# A minibinder on the strand edge and helix of an ACT domain

The binder covered an exposed β-strand, the helix beside it and the neighboring loops of an ACT domain-containing protein from Bacillota. Every structure here was a computed model, and every effect on binding was estimated from those models rather than measured.

Target sequence: MENQKHFLVSADAVPPVFSKVLKAKELLATNQAKDVTEAVKLVGISRSVYYKYYRKVQGFSSVTYGRKASLNIHMKNEKGTLSKTLDLFASYNMNVLTIFQGLAIHSVAIVQLMLDISESTTDLSVILKKLEKMDNIIGVELQNVE

Starting binder, 74 residues: QLYWYLEFDENIDPETASEILKRAANFFEDAQLRSERATRKELREIKKEIERFIKELREKYGDGFRLFAQLNIN

Predicted starting complex, target first:
Amino acid sequence: MENQKHFLVSADAVPPVFSKVLKAKELLATNQAKDVTEAVKLVGISRSVYYKYYRKVQGFSSVTYGRKASLNIHMKNEKGTLSKTLDLFASYNMNVLTIFQGLAIHSVAIVQLMLDISESTTDLSVILKKLEKMDNIIGVELQNVE
Amino acid sequence: QLYWYLEFDENIDPETASEILKRAANFFEDAQLRSERATRKELREIKKEIERFIKELREKYGDGFRLFAQLNIN
């Protein structure tokens, strides 16, 4: 079963249909549209298109999501890998609020982190790319931004 | 199998939190590696080291964090 993954895309690079879905969600959340039928009419998409994407697309901004991020990192269980990862977060003013490390399968550790990113000196997407390029980092998944 | 959890209170001094985190990360990386091929006797020793480490952290840094760990010997 294919696992759904998230990535961050600049607003000017995203297909317009996703922007319209996000706008419709905003109209509903702010009561500028009373239901989906009205919201999709206002932004110019079908109900079918809205329901296809509304759970798969979310807005991301430092104002709306500028406090906490949850990451799931798969890394080789080798000395120094976790420490280097933590140093990377610290270098961008990201503070660890919680860390859980468990389940190791074939020397792969799963590390779950909650980070305070409210004072981060860079975009979260930059950090994610840097993590993915580090030695012994197998994968990085952004789970949530709050 | 060793797993551990560390959580900081919102009001913890960031420099103190950084010290605790670095010490815990270093300790548990070492404990994890040693536990992968350890005998049952060695696992019991590592478990005692973990308990002592947590106690020492609490004594030095106080109550601004929660830390627990579990080492499964089977």
């Amino acid at each position: 079963m294919e696992n759904q993954k998230h990535f961050l895309v600049s607003a000017d690079a995203v297909p317009p249909v996703f922007s319209k879905v996000l706008k419709a969600k905003e109209l509903l959340a702010t009561n500028q549209a009373k239901d989906v039928t009205e919201a999709v009419k206002l932004v110019g998409i079908s109900r079918s298109v809205y329901y296809k994407y509304y759970r798969k697309v979310q807005g991301f901004s430092s104002v709306t999501y500028g406090r906490k991020a949850s990451l799931n990192i798969h890394m080789k269980n080798e000395k120094g890998t976790l420490s280097k990862t933590l140093d990377l977060f610290a270098s961008y003013n990201m503070n660890v609020l919680t860390i859980f490390q468990g389940l190791a399968i074939h020397s792969v550790a799963i590390v779950q982190l909650m980070l305070d990113i409210s004072e981060s000196t860079t975009d979260l997407s930059v950090i994610l790319k840097k993590l993915e390029k580090m030695d012994n980092i197998i994968g990085v998944e952004l789970q949530n931004v709050e | 199998q060793l797993y551990w959890y560390l959580e900081f209170d919102e009001n913890i001094d960031p420099e103190t939190a950084s010290e605790i985190l670095k010490r815990a990360a270093n300790f548990f990386e070492d404990a994890q590696l040693r536990s992968e091929r350890a005998t049952r006797k060695e696992l019991r020793e590592i478990k005692k080291e973990i308990e002592r480490f947590i106690k020492e952290l609490r004594e030095k840094y106080g109550d601004g964090f929660r830390l627990f760990a579990q080492l499964n010997i089977n």

In the starting model, the binder's first strand paired with the target's, with backbone hydrogen bonds from binder W4, L6 and F8 to target Q101, I99 and L97. The binder's first helix lay across target L82, L86 and V96 and reached the loop from N77 to G80. Each variant was compared with the parent sequence, meaning the best design up to that point.

## The paired strands and the helix beside them

The first variant combined E to R at position 7 with A to S at position 25, and the predicted call was worse. Binder residue 7 only grazed target L97 and T98 with either charge, and residue 25 stayed against target L82. A hydroxyl beside a leucine may have suited the spot less than a plain methyl, but neither change was tested alone.

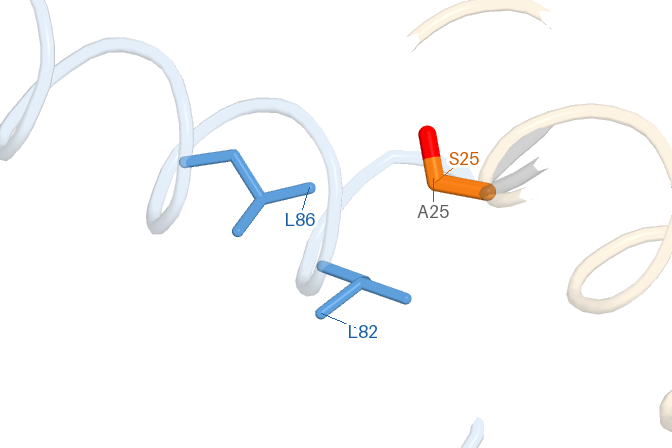
A to S at binder position 25 near target L82 and L86, with the old side chain in gray, the new one in orange and target residues in blue. These views use one predicted model apiece and draw its polar contacts as dashes; the discussion ignores those that don't recur across predictions.

With Y to W at position 3, the modelled interaction gained strength over the parent sequence. The tyrosine had rested on target F100, while the tryptophan covered both F100 and G102. Glycine leaves its backbone exposed, and the broader ring probably made use of that flat surface. This variant became the parent sequence.

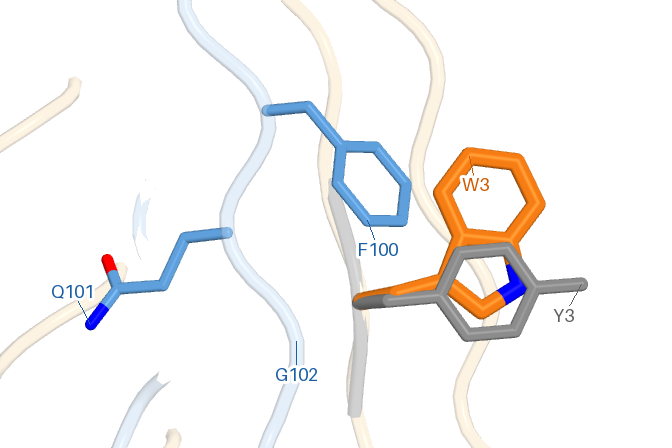
Y to W at binder position 3, beside target F100, Q101 and G102.

Taken together, W to D at position 3 and E to D at position 29 appeared to disfavor predicted binding. D3 still touched target F100 and G102 and added a hydrogen bond to the backbone of L103, but offered no ring. Binder E29 had hydrogen-bonded to the backbone of target G80, T81 and L82, whereas the shorter D29 reached only G80. Either loss could have been responsible.

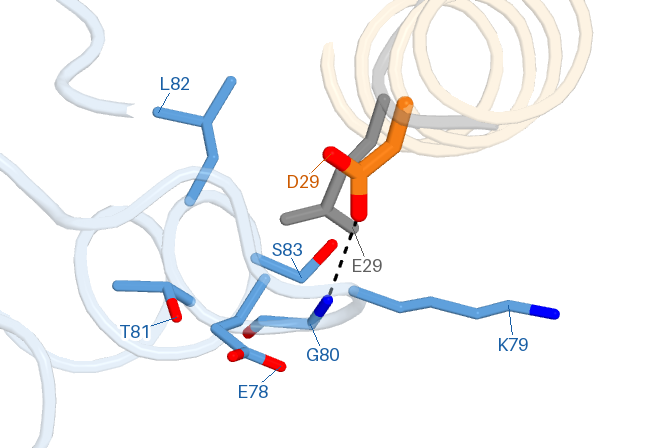
E to D at binder position 29, with the target stretch from E78 to S83.

## The hydrophobic patch and the loops around it

For E to K at position 10 with L to M at position 21, the predicted call was far worse. Binder residue 10, in a loop, had no consistent contact with the target before or after. M21 kept the leucine's contacts with target L86 and V96 and added I99, so the contacts did not explain the drop.

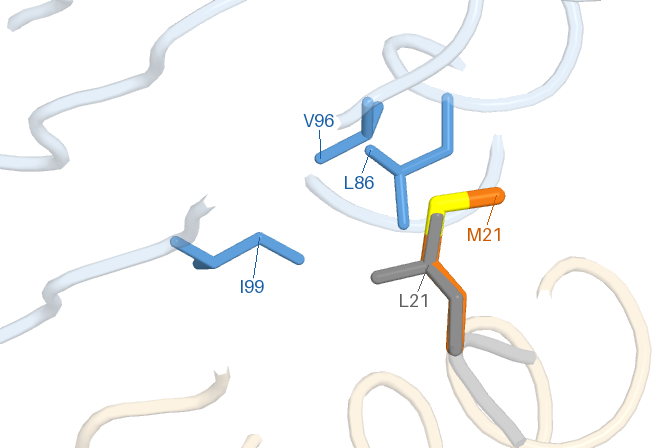
L to M at binder position 21, among target L86, V96 and I99.

The variant with only L to R at position 21 lost predicted strength against the parent sequence. The arginine left target L86, lay along V96 and I99, and hydrogen-bonded to the backbone of V96. That bond probably could not repay the cost of bringing a charge into a hydrophobic patch.

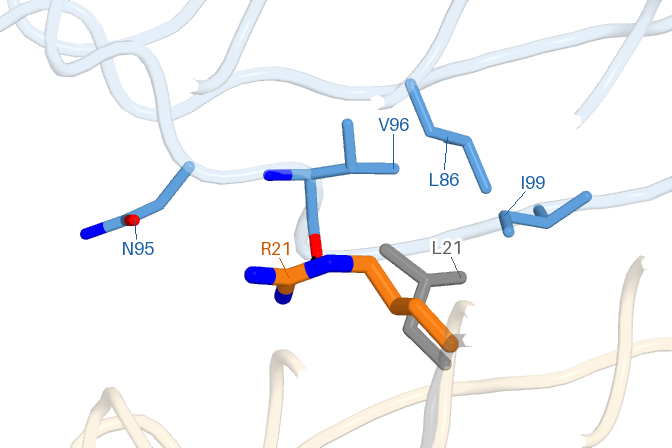
L to R at binder position 21, with target L86, N95, V96 and I99.

Taken on its own, Q to S at position 32 appeared neutral in the predictions. This binder helix residue gave up its contact with target Q101 and formed a hydrogen bond to N77, plausibly an even trade. The parent sequence kept its glutamine.

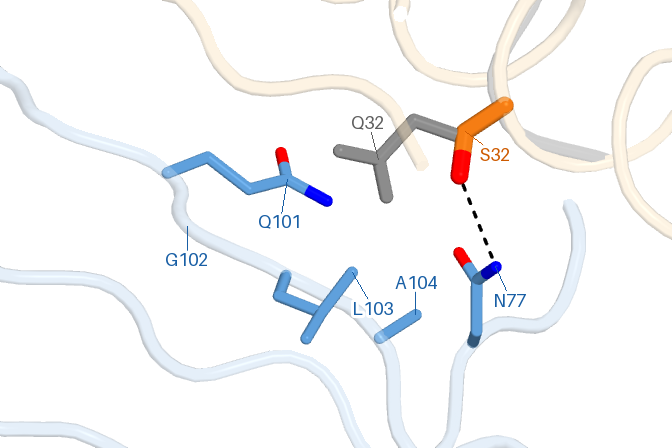
Q to S at binder position 32, near target N77 and Q101.

Q to G at position 1, combined with L to R at position 21, drew a far worse predicted call. R21 again abandoned target L86 for V96 and I99, this time hydrogen-bonding to N95 as well as the V96 backbone. Binder residue 1 only brushed target L103 in either form, so its contacts did not show why the pair fared worse than the arginine alone.

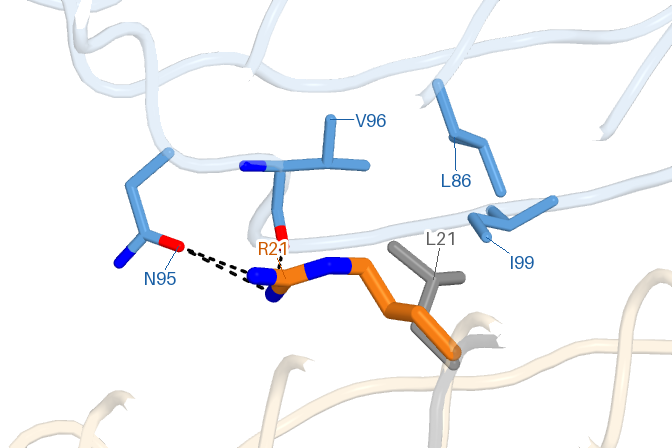
L to R at binder position 21 near target L86, N95, V96 and I99, with the old binder overlaid on the new pose.

With F to I at position 8, the modelled interaction kept about the strength of the parent sequence. The backbone pairing with target L97 survived, as one might expect from a strand-friendly, β-branched residue. Nearby contacts shifted without apparent net cost: binder L6 lost its side-chain contact with target I99, and binder L21 moved from L86 to I99.

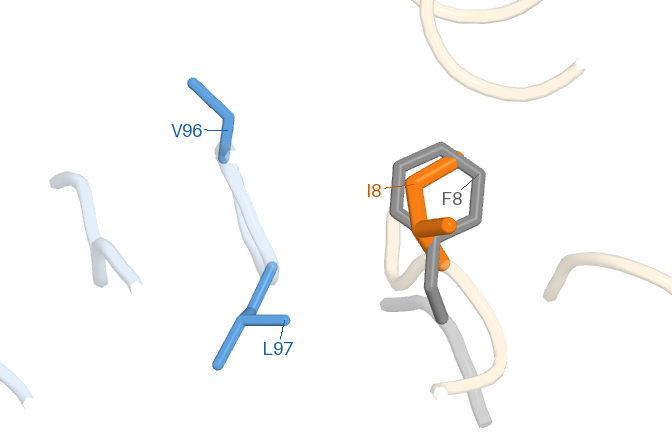
F to I at binder position 8, beside target V96 and L97.

By itself, L to Y at position 21 appeared to disfavor predicted binding. The tyrosine retained target L86 and V96 and extended to I99. As with methionine and arginine, the longer reach came with a poorer result, suggesting that leucine already fitted the space well.

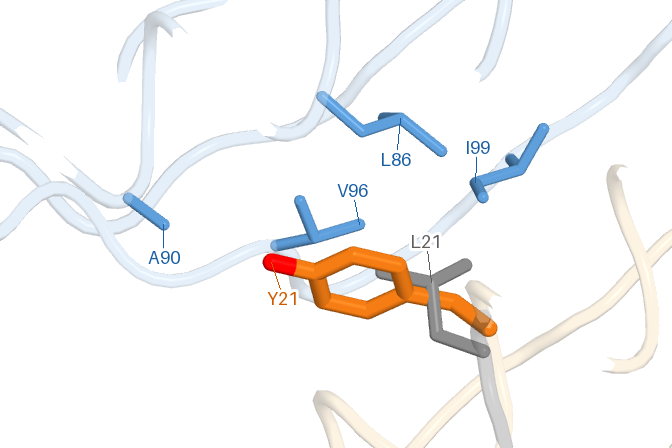
L to Y at binder position 21, with target L86, A90, V96 and I99.

## The strand's side chains and the start of the target helix

For Y to K at position 5 with Q to S at position 32, the predicted call was no real difference. K5 lay against target T98 and F100 just as the tyrosine had, and S32 again swapped Q101 for a hydrogen bond to N77. Since the serine alone had been neutral, lysine's long aliphatic stem seemed an adequate substitute for the ring.

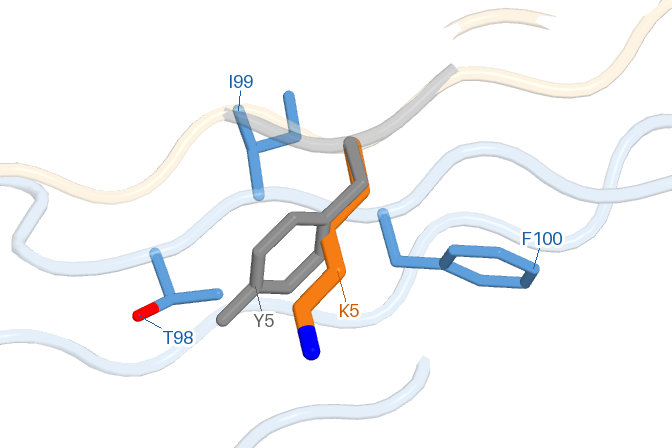
Y to K at binder position 5, over target T98, I99 and F100.

The variant with E to A at position 29 and D to S at position 30 lost a great deal of predicted strength. Alanine made none of the glutamate's hydrogen bonds to target G80, T81 and L82, and binder L33 also came away from E78 and K79. The first turn of a helix exposes backbone NH groups that a carboxylate can cap, so losing this cap was the likely cause. Binder residue 30 had no lasting target contact either way, though an effect from it could not be excluded.

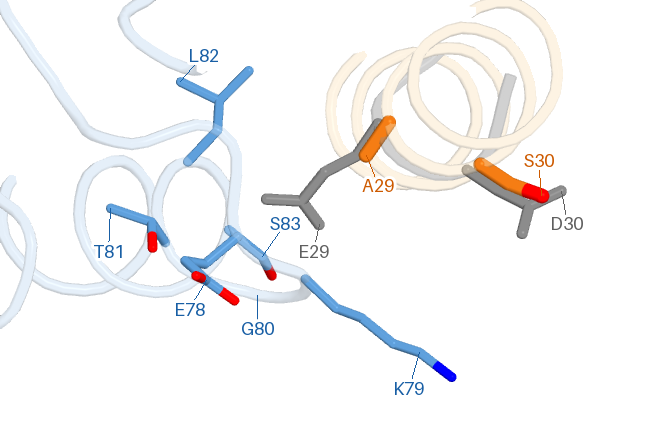
E to A at binder position 29 and D to S at position 30, with target residues E78 to S83.

Together, L to I at position 2 and E to D at position 10 appeared neutral for predicted binding. Binder residue 2 only skimmed target Q101, G102 and L103 before and after, and residue 10 stayed off the interface. Both were conservative changes with little contact to disturb.

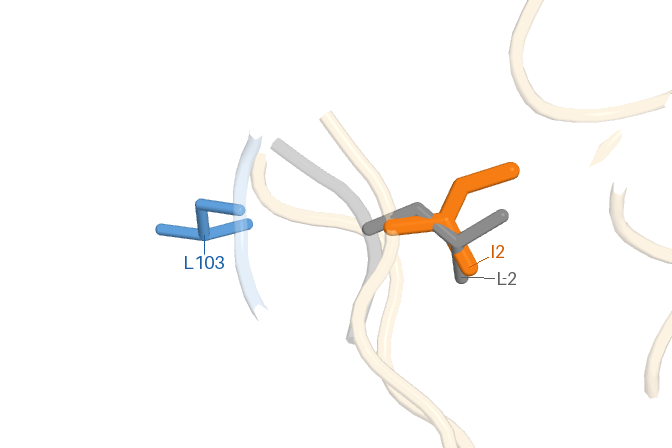
L to I at binder position 2, near target L103.

L to F at position 6 with Q to R at position 32 received a far worse predicted call. F6 kept both the backbone pairing and the side-chain contact with target I99. R32 retained Q101, reached N77 and hydrogen-bonded to the backbone of G102, while binder L33 lost target E78. Crowding by either larger side chain was possible, but the contacts gave no clear explanation.

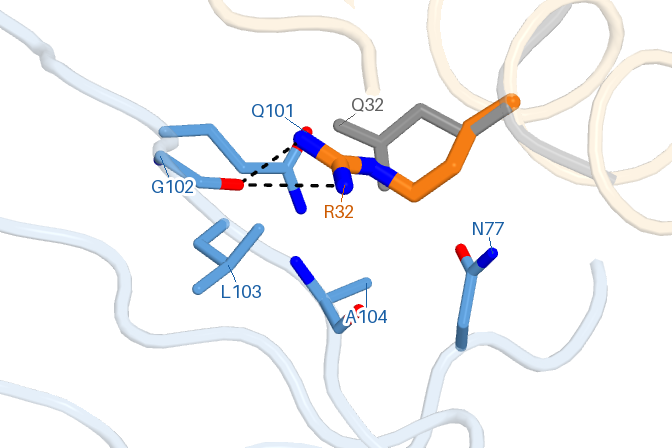
Q to R at binder position 32 near target N77, Q101 and G102, with the old binder overlaid on the new pose.

With F to Y at position 8 and E to R at position 29, the predicted interaction fell far below that of the parent sequence. The binder could not be placed reliably, so no new contacts could be read. Arginine cannot accept hydrogen bonds from the target's G80 to L82 backbone as the glutamate had, which made it a plausible cause. The added hydroxyl at position 8, where the binder had paired with target L97, might also have contributed.

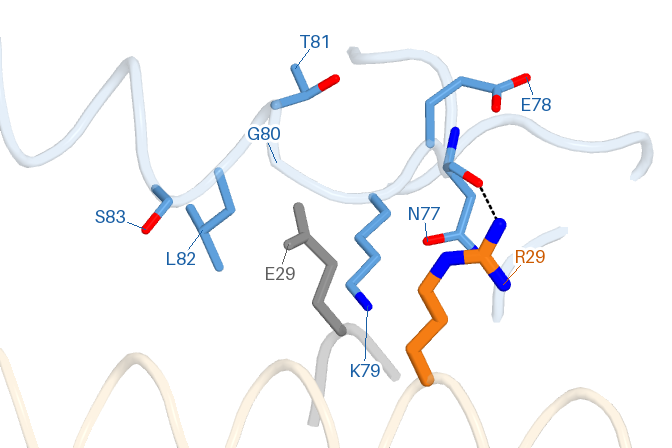
E to R at binder position 29, with the target stretch from N77 to S83.

## The binder's N-terminus and its β-strands

As a pair, Q to G at position 1 and Q to S at position 32 appeared to favor predicted binding. S32 again traded target Q101 for a hydrogen bond to N77. G1 remained only marginally in touch with target L103, but binder W3 now rested against that leucine. Removing the first side chain may have let the tryptophan settle there. However, the serine had been neutral alone and the glycine had not helped alongside R21, so the credit belonged to the combination. Both changes were carried into the new parent sequence.

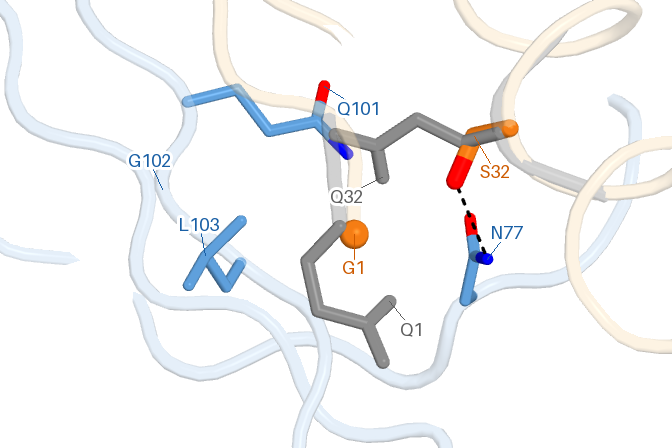
Q to S at binder position 32 and Q to G at position 1, with target N77, Q101, G102 and L103.

For L to I at position 6 with E to Y at position 7, the predicted call was far worse. I6 still paired with and touched target I99, and Y7 lay against T98 as the glutamate did in this parent. Farther away, binder E29 lost its hydrogen bond to target T81. A slight shift in how the binder sat could have loosened the helix cap, but neither change could be singled out.

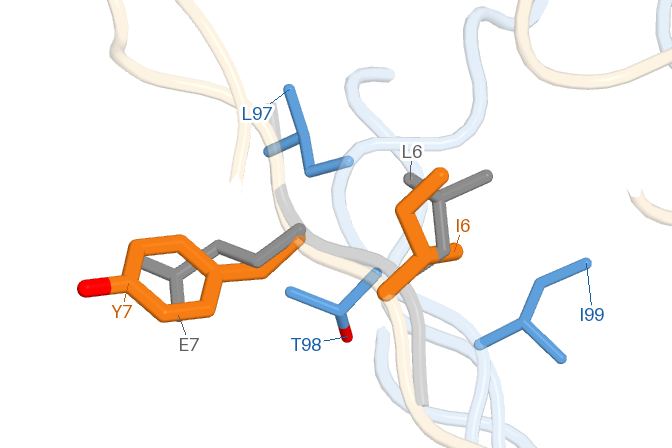
L to I at binder position 6 and E to Y at position 7, opposite target L97, T98 and I99.

The variant with Y to H at position 5 and F to I at position 8 lost much of the parent's predicted strength. H5 kept target F100 but no longer reached T98, and binder E7 lost T98 too. I8 remained paired with target L97 and added side-chain contact there, while binder K22 gained a salt bridge to target D87. The isoleucine had been neutral in the earlier parent, so suspicion fell on the histidine, which covered less of the strand than tyrosine or lysine had.

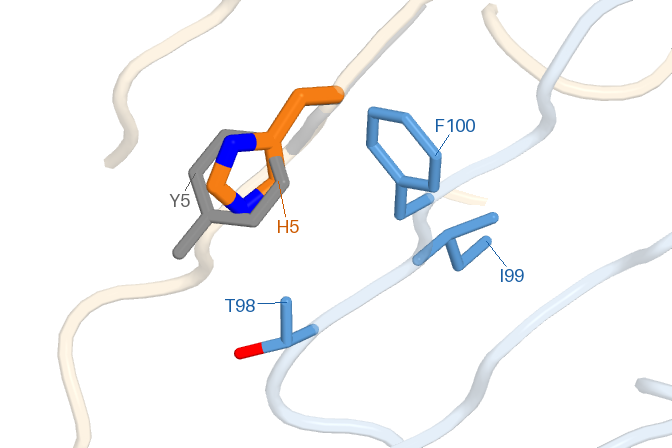
Y to H at binder position 5, over target T98, I99 and F100.

Taken alone, F to Y at position 65 appeared to leave predicted binding about the same. This residue sat on the binder's second strand, and neither ring made a persistent contact with the target. The parent sequence was retained.

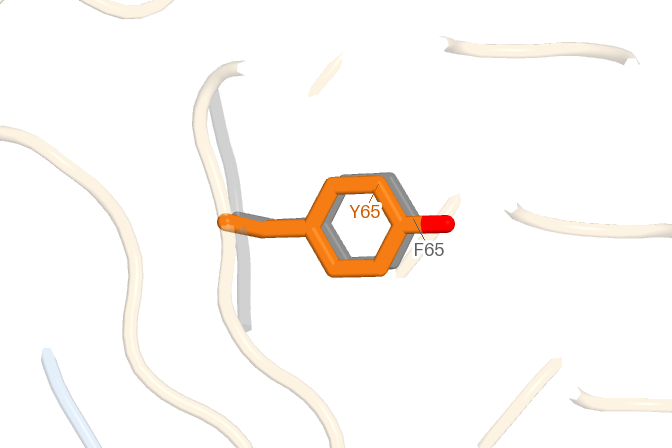
F to Y at binder position 65, with no target residue close enough to be drawn.

## The interface as a whole

The best design carried Q to G at position 1, Y to W at position 3 and Q to S at position 32. It was predicted to bind better than the starting design, and its interface was modelled with confidence.

Final binder: GLWWYLEFDENIDPETASEILKRAANFFEDASLRSERATRKELREIKKEIERFIKELREKYGDGFRLFAQLNIN

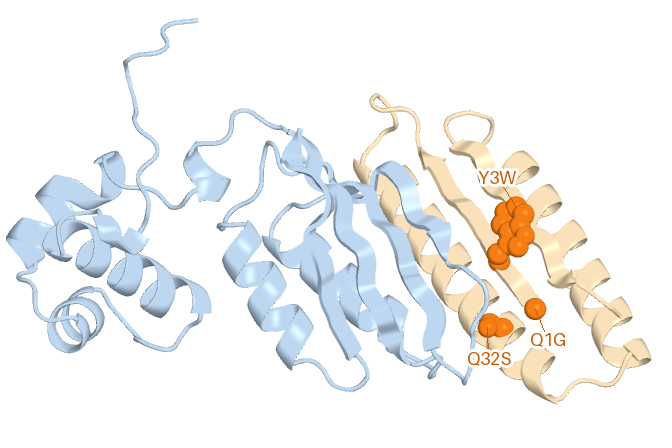
The whole final complex, with the target in pale blue, the binder in pale orange and the side chains that differ from the start as orange spheres.

The predictions favored a binder strand paired through positions 4, 6 and 8 with target Q101, I99 and L97. Along it, they preferred tryptophan at position 3 over target F100, G102 and L103, and a side chain at position 5 that spanned T98 and F100, as tyrosine and lysine did. Position 8 tolerated phenylalanine or isoleucine. Leucine was the safest choice at position 6, although its replacements were only tested alongside other changes.

On the binder helix, the models favored leucine at position 21 against target L86 and V96, and glutamate at position 29 to cap the backbone of G80 to L82. Alanine at position 25 beside target L82 was worth keeping, on weaker evidence. Serine at position 32, bonded to target N77, helped only in company with glycine at position 1. The predictions argued against longer or charged side chains at position 21, against shortening, removing or reversing the acid at position 29, and against assuming that extra contacts meant a better design.